Designing a minibinder against a Bacillaceae DUF1835 protein

The site on this DUF1835 domain-containing protein posed a mixed chemical problem. A strand edge offered backbone groups needing hydrogen-bond partners, a neighboring helix exposed greasy leucine and methionine side chains, and polar loops flanked both. A 78-residue minibinder had to cover the greasy surface without burying polar groups unpaired.

Target sequence: MIHIVNGDILASKLQGISGKIINWREMYDFGPLHSSWSNEELIKKRADFFEEKLEIPSSLFITNCYKQLAQLNEITQDEEVVLWFEHDRYDQTMLMYILTQLANRHHQNLSIG

Starting binder: QLPKIEAILDEDGEIVGINSNYPKGIVRYRVRRLSPDIIEVTLIEKGVSVELPYSDLKKLAPRKAFDAILKLHLAWAQ

Predicted structure:
């Protein structure tokens, strides 16, 4: 069982729960998004935006994004995932993105190897 | 307060996200794989599920994924 939570406060409240906790910190309510972008393109364009607008080092942003995606690789095909999200714009866009990544990750394994 | 559920669009009018304003707190979305090409998403607290084919989730069919998530939200509001 894998639990995906939004932010450190919820992650700390769920300490002791059965299963692994993945803490997803990127928020998609801000910064550029485009339906045709690959993960690489999305991460790069958002990293540039946040460095320009918020002075966040782009290498740190990129590293953190790939760490989050790599945590999804720990999920086996038969594991259930529970997402602990609110019905607000921050969590619902995050929901759509994570669903796409979970589906693509398993499909990529079947299609590429 | 009625829920507001709307698509977030890019410059070309394609769906890139979901803007929702439900003041109901945290809910649990259970995701499990039914087949190599299909995932099931369940709102645990309501016991309502949708099936999302991979083709509906990838970038060429985000409207179908949005519509499926919208169905979950409408079932939640019942």
């Amino acid at each position: 069982m894998i639990h995906i939570v939004n932010g450190d406060i919820l992650a700390s409240k769920l300490q002791g729960i059965s299963g692994k906790i993945i803490n997803w910190r990127e928020m998609y309510d801000f910064g550029p998004l485009h339906s045709s972008w690959s993960n690489e393109e999305l991460i790069k364009k958002r990293a540039d935006f946040f460095e320009e607008k918020l002075e966040i080092p782009s290498s740190l942003f990129i590293t953190n994004c790939y760490k989050q995606l790599a945590q999804l690789n720990e999920i086996t095909q038969d594991e259930e995932v529970v997402l602990w999200f609110e019905h607000d714009r921050y969590d619902q866009t995050m929901l759509m993105y994570i669903l796409t990544q979970l589906a693509n990750r398993h499909h990529q394994n079947l299609s590429i190897g | 307060q009625l829920p507001k559920i709307e698509a977030i669009l890019d410059e070309d009018g394609e769906i890139v996200g979901i803007n929702s304003n439900y003041p109901k707190g945290i809910v649990r979305y259970r995701v499990r794989r039914l087949s190599p090409d299909i995932i099931e998403v369940t709102l645990i607290e309501k016991g309502v599920s949708v099936e999302l084919p991979y083709s509906d989730l990838k970038k060429l069919a985000p409207r179908k994924a949005f519509d499926a998530i919208l169905k979950l939200h409408l079932a939640w509001a019942q």

All structures and outcomes here reflect how a computer model saw the interface, and none was measured at the bench. Each mutant was built from and compared with the reference, meaning the best design up to that point. Mutations always refer to the binder.

R28Y sharply decreased predicted affinity. R28 sat in the binder's third strand, which paired with the target's strand edge, and lay against target V82 and W84. With tyrosine there, no reliable complex emerged. Arginine's long, flexible chain may have fitted that surface in a way a rigid ring could not.

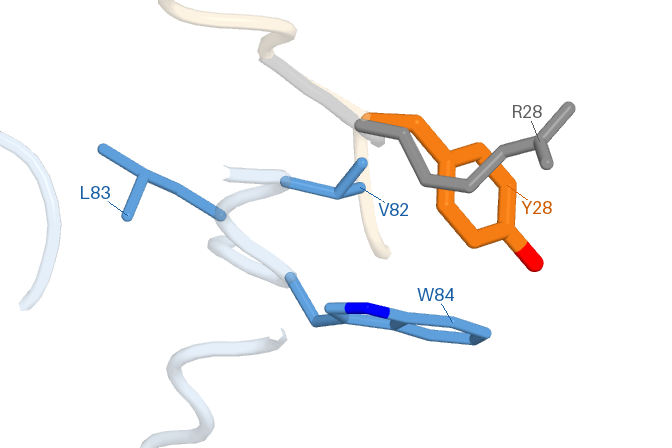
R28Y beside target V82, L83 and W84, with the old side chain gray, the new one orange and target residues blue. Only one of the repeated predictions is pictured each time, with dashes for its possible hydrogen bonds; a bond that most other predictions lack is treated as absent in the text.

D10N/V27I/R33L left predicted affinity about the same, and the reference stayed. In a binder loop, N10 exchanged the aspartate's hydrogen bonds to target H34 and S35 for one to the backbone of target L33. In the third strand, I27 preserved the pairing with target F85 and the contact with H87. The leucine at 33 still touched target H106 but gave up a hydrogen bond to L102. New contacts, including binder E14 bonding to target S35, may have offset the losses.

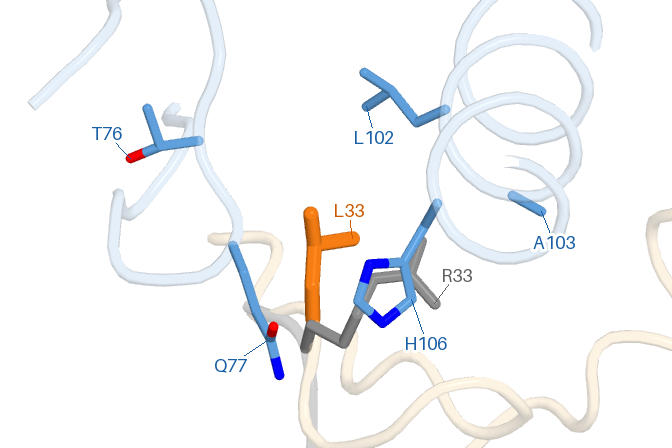
R33L near target Q77, L102, A103 and H106.

With Y22L/Y54F/H73A, predicted affinity increased, and this became the reference. Loop residue 22 still rested against target H87 as leucine. F54, in another loop, lost the hydroxyl and the hydrogen bond to target N104, lying against A103 and H106 instead. In the helix, A73 surrendered histidine's bond to target Q92 and only grazed H87, which gained a hydrogen bond from binder W76. Less crowding around target H87 might have helped, but no single mutation could be credited.

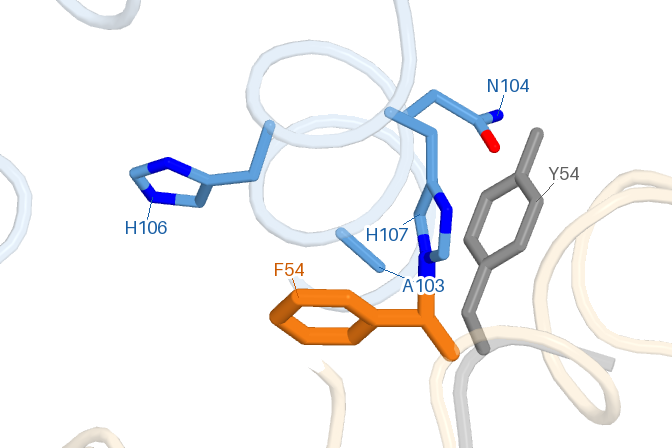
Y54F with target A103, N104, H106 and H107.

Y29H/V41R/A73S brought a steep decrease in predicted affinity, leaving no dependable pose. Y29, in the third strand, had touched target L83, F85 and L95 while hydrogen bonding to H87 and Q92. V41, in the fourth, had met target L99, and A73 had been near H87. All three replacements were more polar, and a charge beside the target leucine was plausibly costly, though the effects were not separated.

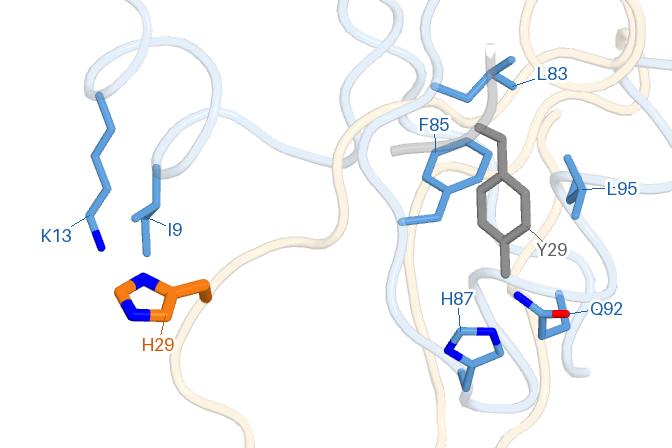
Y29H laid onto the earlier design's pose, among target L83, F85, H87, Q92 and L95.

Predicted affinity decreased for D10S/E11N/I15V. In this binder loop, D10 had hydrogen bonded to target S35, E11 had brushed H34, and I15 had reached M96. None of the replacements held a steady contact, and binder I18 also lost its contact with target M96. The shorter side chains probably lacked the necessary reach.

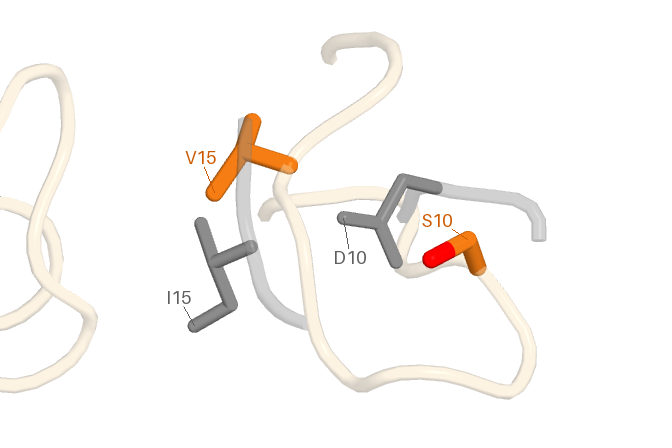
D10S and I15V, with the old binder laid onto the new pose and no target residue close enough to draw.

V16L/R28V decreased predicted affinity greatly, and the model could not place the binder with confidence. V16, in the second strand, had nestled against target L33, H34 and S35, while R28 had covered V82 and W84. Leucine may have been too long for the first spot and valine too short for the second, but either could have sufficed.

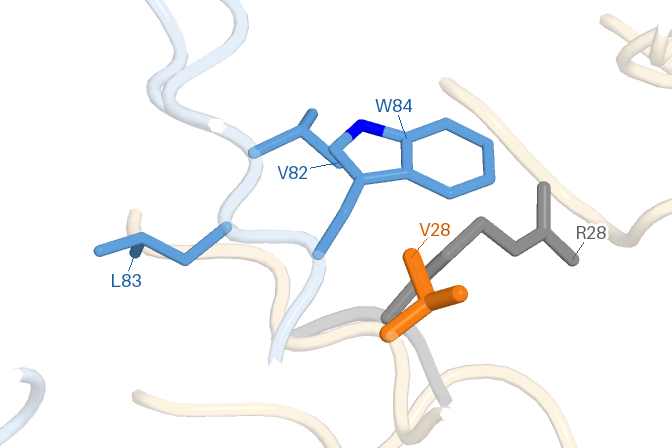
R28V next to target V82, L83 and W84.

D37N/W76Y increased predicted affinity and was carried forward. Loop position 37 had no lasting target contact before or after losing its charge. In the helix, Y76 stayed against target H87 without tryptophan's hydrogen bond, and the backbone of binder G25 gained a bond to target E86. The smaller ring perhaps let that loop settle, although the contacts did not reveal which mutation mattered.

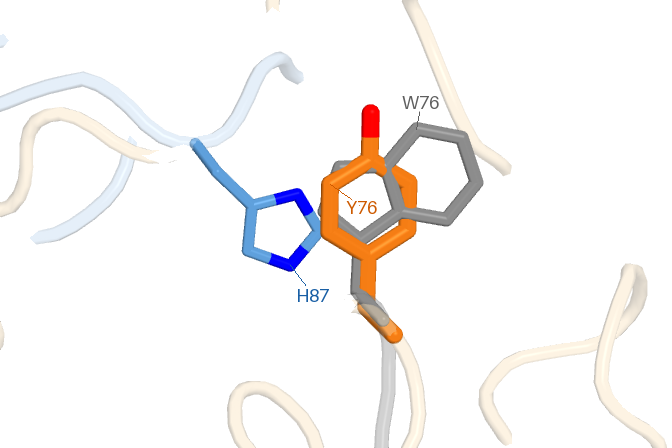
W76Y beside target H87.

For N19M/L22I/R30T, the decrease in predicted affinity was large. M19, in the second strand, still met target R89. I22 touched target H87 but lacked the backbone hydrogen bond that L22 made in the reference, and T30 only skimmed target E80, where arginine had lain against it. The bond from binder G25 to target E86 vanished too. Branching close to the backbone at 22 may have distorted the loop, and removing a positive charge near a glutamate could have added to the cost.

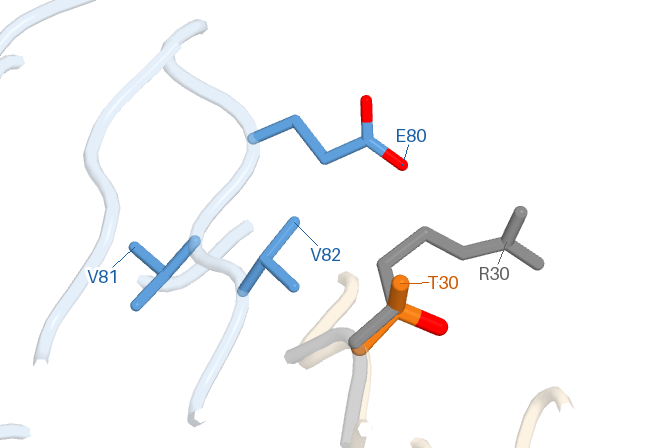
R30T alongside target E80, V81 and V82.

I8V/I15T/N19Q also decreased predicted affinity heavily. Shortening I8 in the first strand removed its contact with target R89, although Q19 kept its own. T15 left target M96 and merely grazed S35, while binder I18 lost both its M96 contact and its backbone bond to T93. As with valine at 15, a smaller residue seemed to leave the target methionine poorly covered.

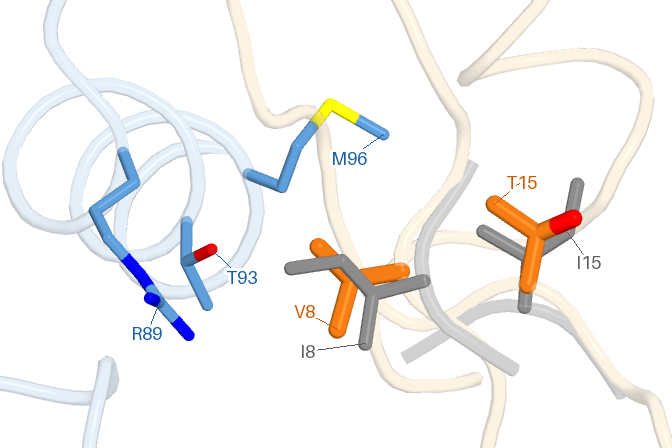
I8V and I15T with target R89, T93 and M96.

E14I/S20G/R33Y produced a large decrease in predicted affinity, and the binder shifted on the target. Loop residue 14, formerly just brushing target S35, now lay against L33, H34 and S35, while binder D10 lost its hold there. G20, in the second strand, dropped serine's hydrogen bonds to target H87 and R89. Y33 touched target Q77 and H106 but lacked arginine's bond to the A103 backbone. The added hydrophobic contact apparently could not replace those polar anchors.

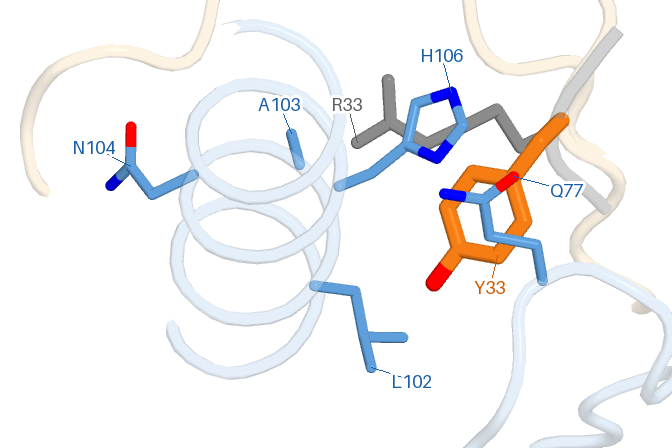
R33Y near target Q77, L102, A103, N104 and H106.

With V16I/S20N/F54K, predicted affinity decreased. I16 retained target L33 and H34 but lost S35. N20 still bonded to the backbone of target H87, yet lost the contacts with D88, R89 and Q92. K54 reached target A103 and N104, putting a charge where a ring had been. Binder I18 and G25 also lost backbone hydrogen bonds, suggesting that larger residues at 16 and 20 may have disturbed the fit.

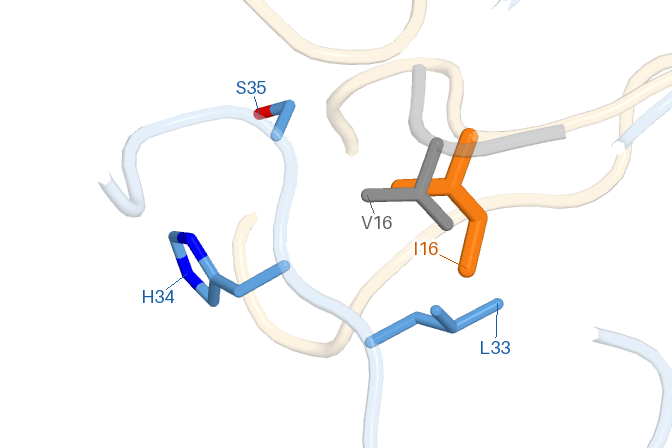
V16I against target L33, H34 and S35.

G25A alone decreased predicted affinity. Glycine, in the loop before the third strand, had made a backbone hydrogen bond to target E86. Alanine had only glancing contact with target F85, E86 and H87, and binder S20 lost touch with D88. The turn probably needed either glycine's unusual backbone freedom or the room now taken by the methyl group.

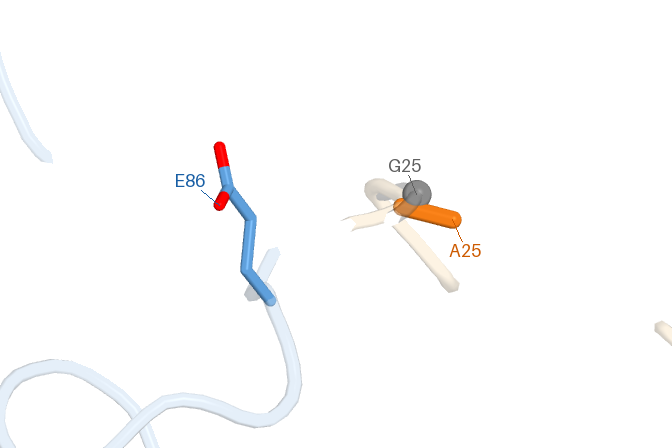
G25A next to target E86.

Predicted affinity decreased drastically with V31K/K59R/A65S, which gave no trustworthy pose. V31 had paired its backbone with target V81 and set its side chain against L99. In the helix, K59 had touched target N104 and A65 had been at the fringe of M96. Burying lysine among hydrophobic residues was the likeliest problem, though it was not tested alone.

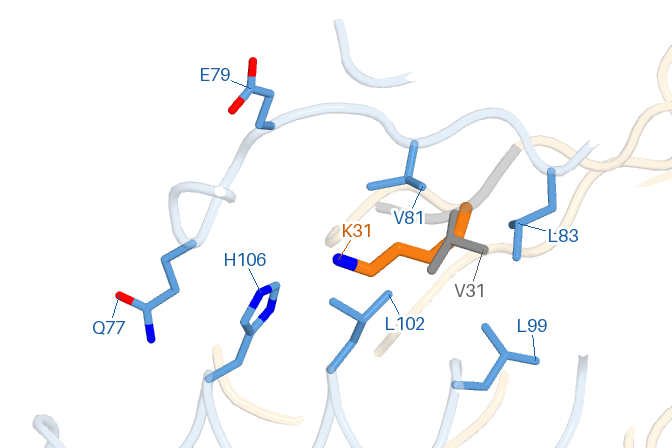
V31K among target V81, L83, L99, L102 and H106.

V16A was enough for a large decrease in predicted affinity. Alanine lost valine's contacts with target L33, H34 and S35, showing a backbone hydrogen bond to R89 instead. Binder D10 also let go of the target loop, while E14 moved onto it. Valine appeared to hold this region in register, which fitted the poorer showing of the leucine and isoleucine mutants too.

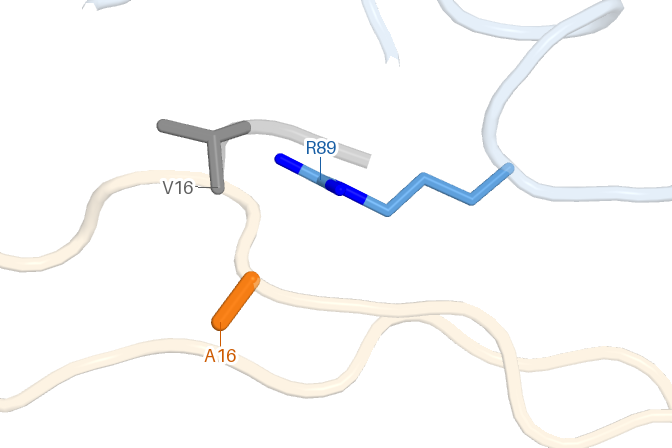
V16A near target R89, with the old binder laid onto the new pose.

R28A/V31Y decreased predicted affinity by a wide margin. A28 kept contact with target W84 but lost V82. Y31 maintained the strand pairing and touched more than valine had, adding target V81 and L102 to L99. Farther away, binder D10 lost its bonds to target S35. The bulky ring may have wedged the binder out of position, but the loss of R28 could equally have explained the result.

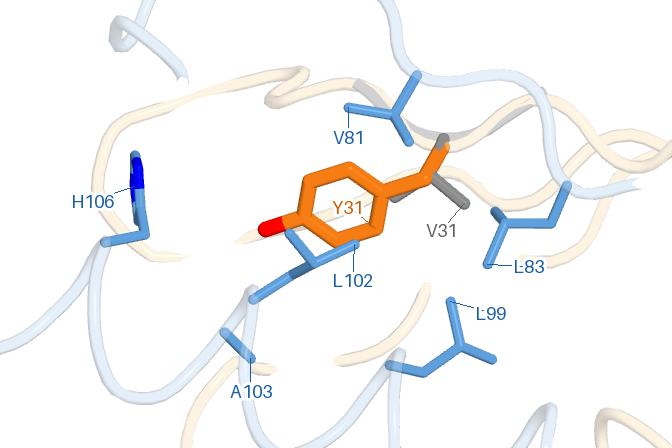
V31Y with target V81, L83, L99, L102 and H106.

Y29L caused a major decrease in predicted affinity. Leucine preserved the backbone pairing with target L83 and the contact with L95. It lost the side-chain contacts with target L83 and F85, along with the hydrogen bonds to H87 and Q92. Tyrosine seemed to do two jobs, filling a hydrophobic space and satisfying polar groups at its far end, a combination that histidine was probably also too short to supply.

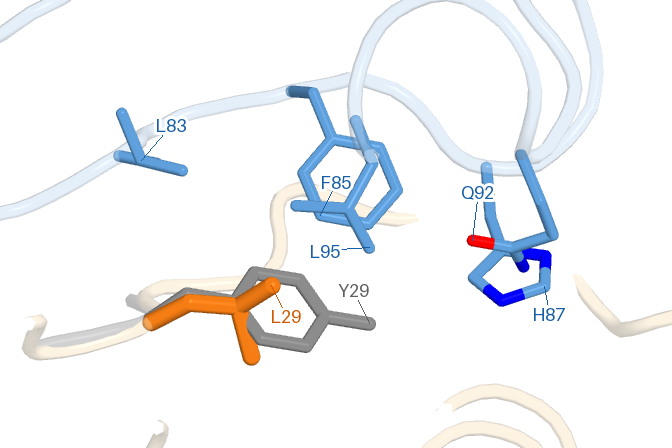
Y29L among target L83, F85, H87, Q92 and L95.

P62Y increased predicted affinity and became the reference. Proline, in the binder's helix, had hardly reached target S35 and M96, whereas tyrosine lay against both and extended to T100. Binder I39 and L52 gained contacts with target L102 and L99 respectively, though V31 lost L99. The ring likely filled an open space between the target's loop and helix.

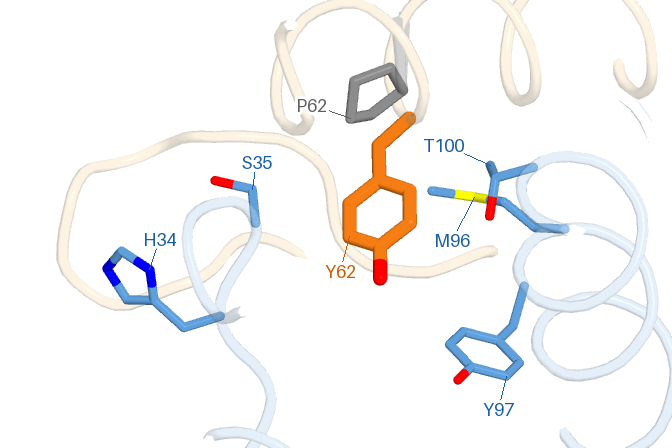
P62Y beside target H34, S35, M96, Y97 and T100.

That last mutant was the best overall, carrying Y22L/D37N/Y54F/P62Y/H73A/W76Y. Its modelled interface was confident, and its predicted affinity was far above that of the start.

Final binder: QLPKIEAILDEDGEIVGINSNLPKGIVRYRVRRLSPNIIEVTLIEKGVSVELPFSDLKKLAYRKAFDAILKLALAYAQ

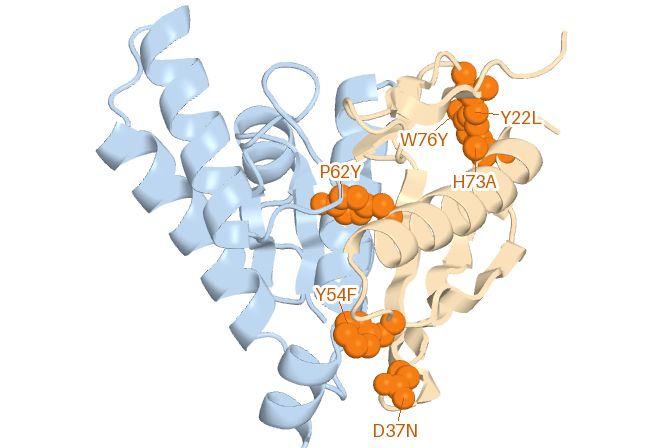
The final complex, with the target pale blue, the binder pale orange and side chains that differ from the start as orange spheres.

The predictions favored a binder strand pairing through positions 27, 29 and 31 with target F85, L83 and V81. Single mutations gave the clearest support for arginine at 28 over target V82 and W84, tyrosine at 29 reaching H87 and Q92, glycine at 25 beside E86, valine at 16 against the L33 to S35 loop, and tyrosine at 62 over M96 and T100. Combined mutations suggested, less firmly, keeping isoleucine at 15, serine at 20 and compact hydrophobic residues at 31 and 41, with binder L22, A73 and Y76 around target H87. The predictions argued against putting charges next to target L99, shortening the side chains that covered M96, or adding bulk where the binder's backbone had to approach the target closely.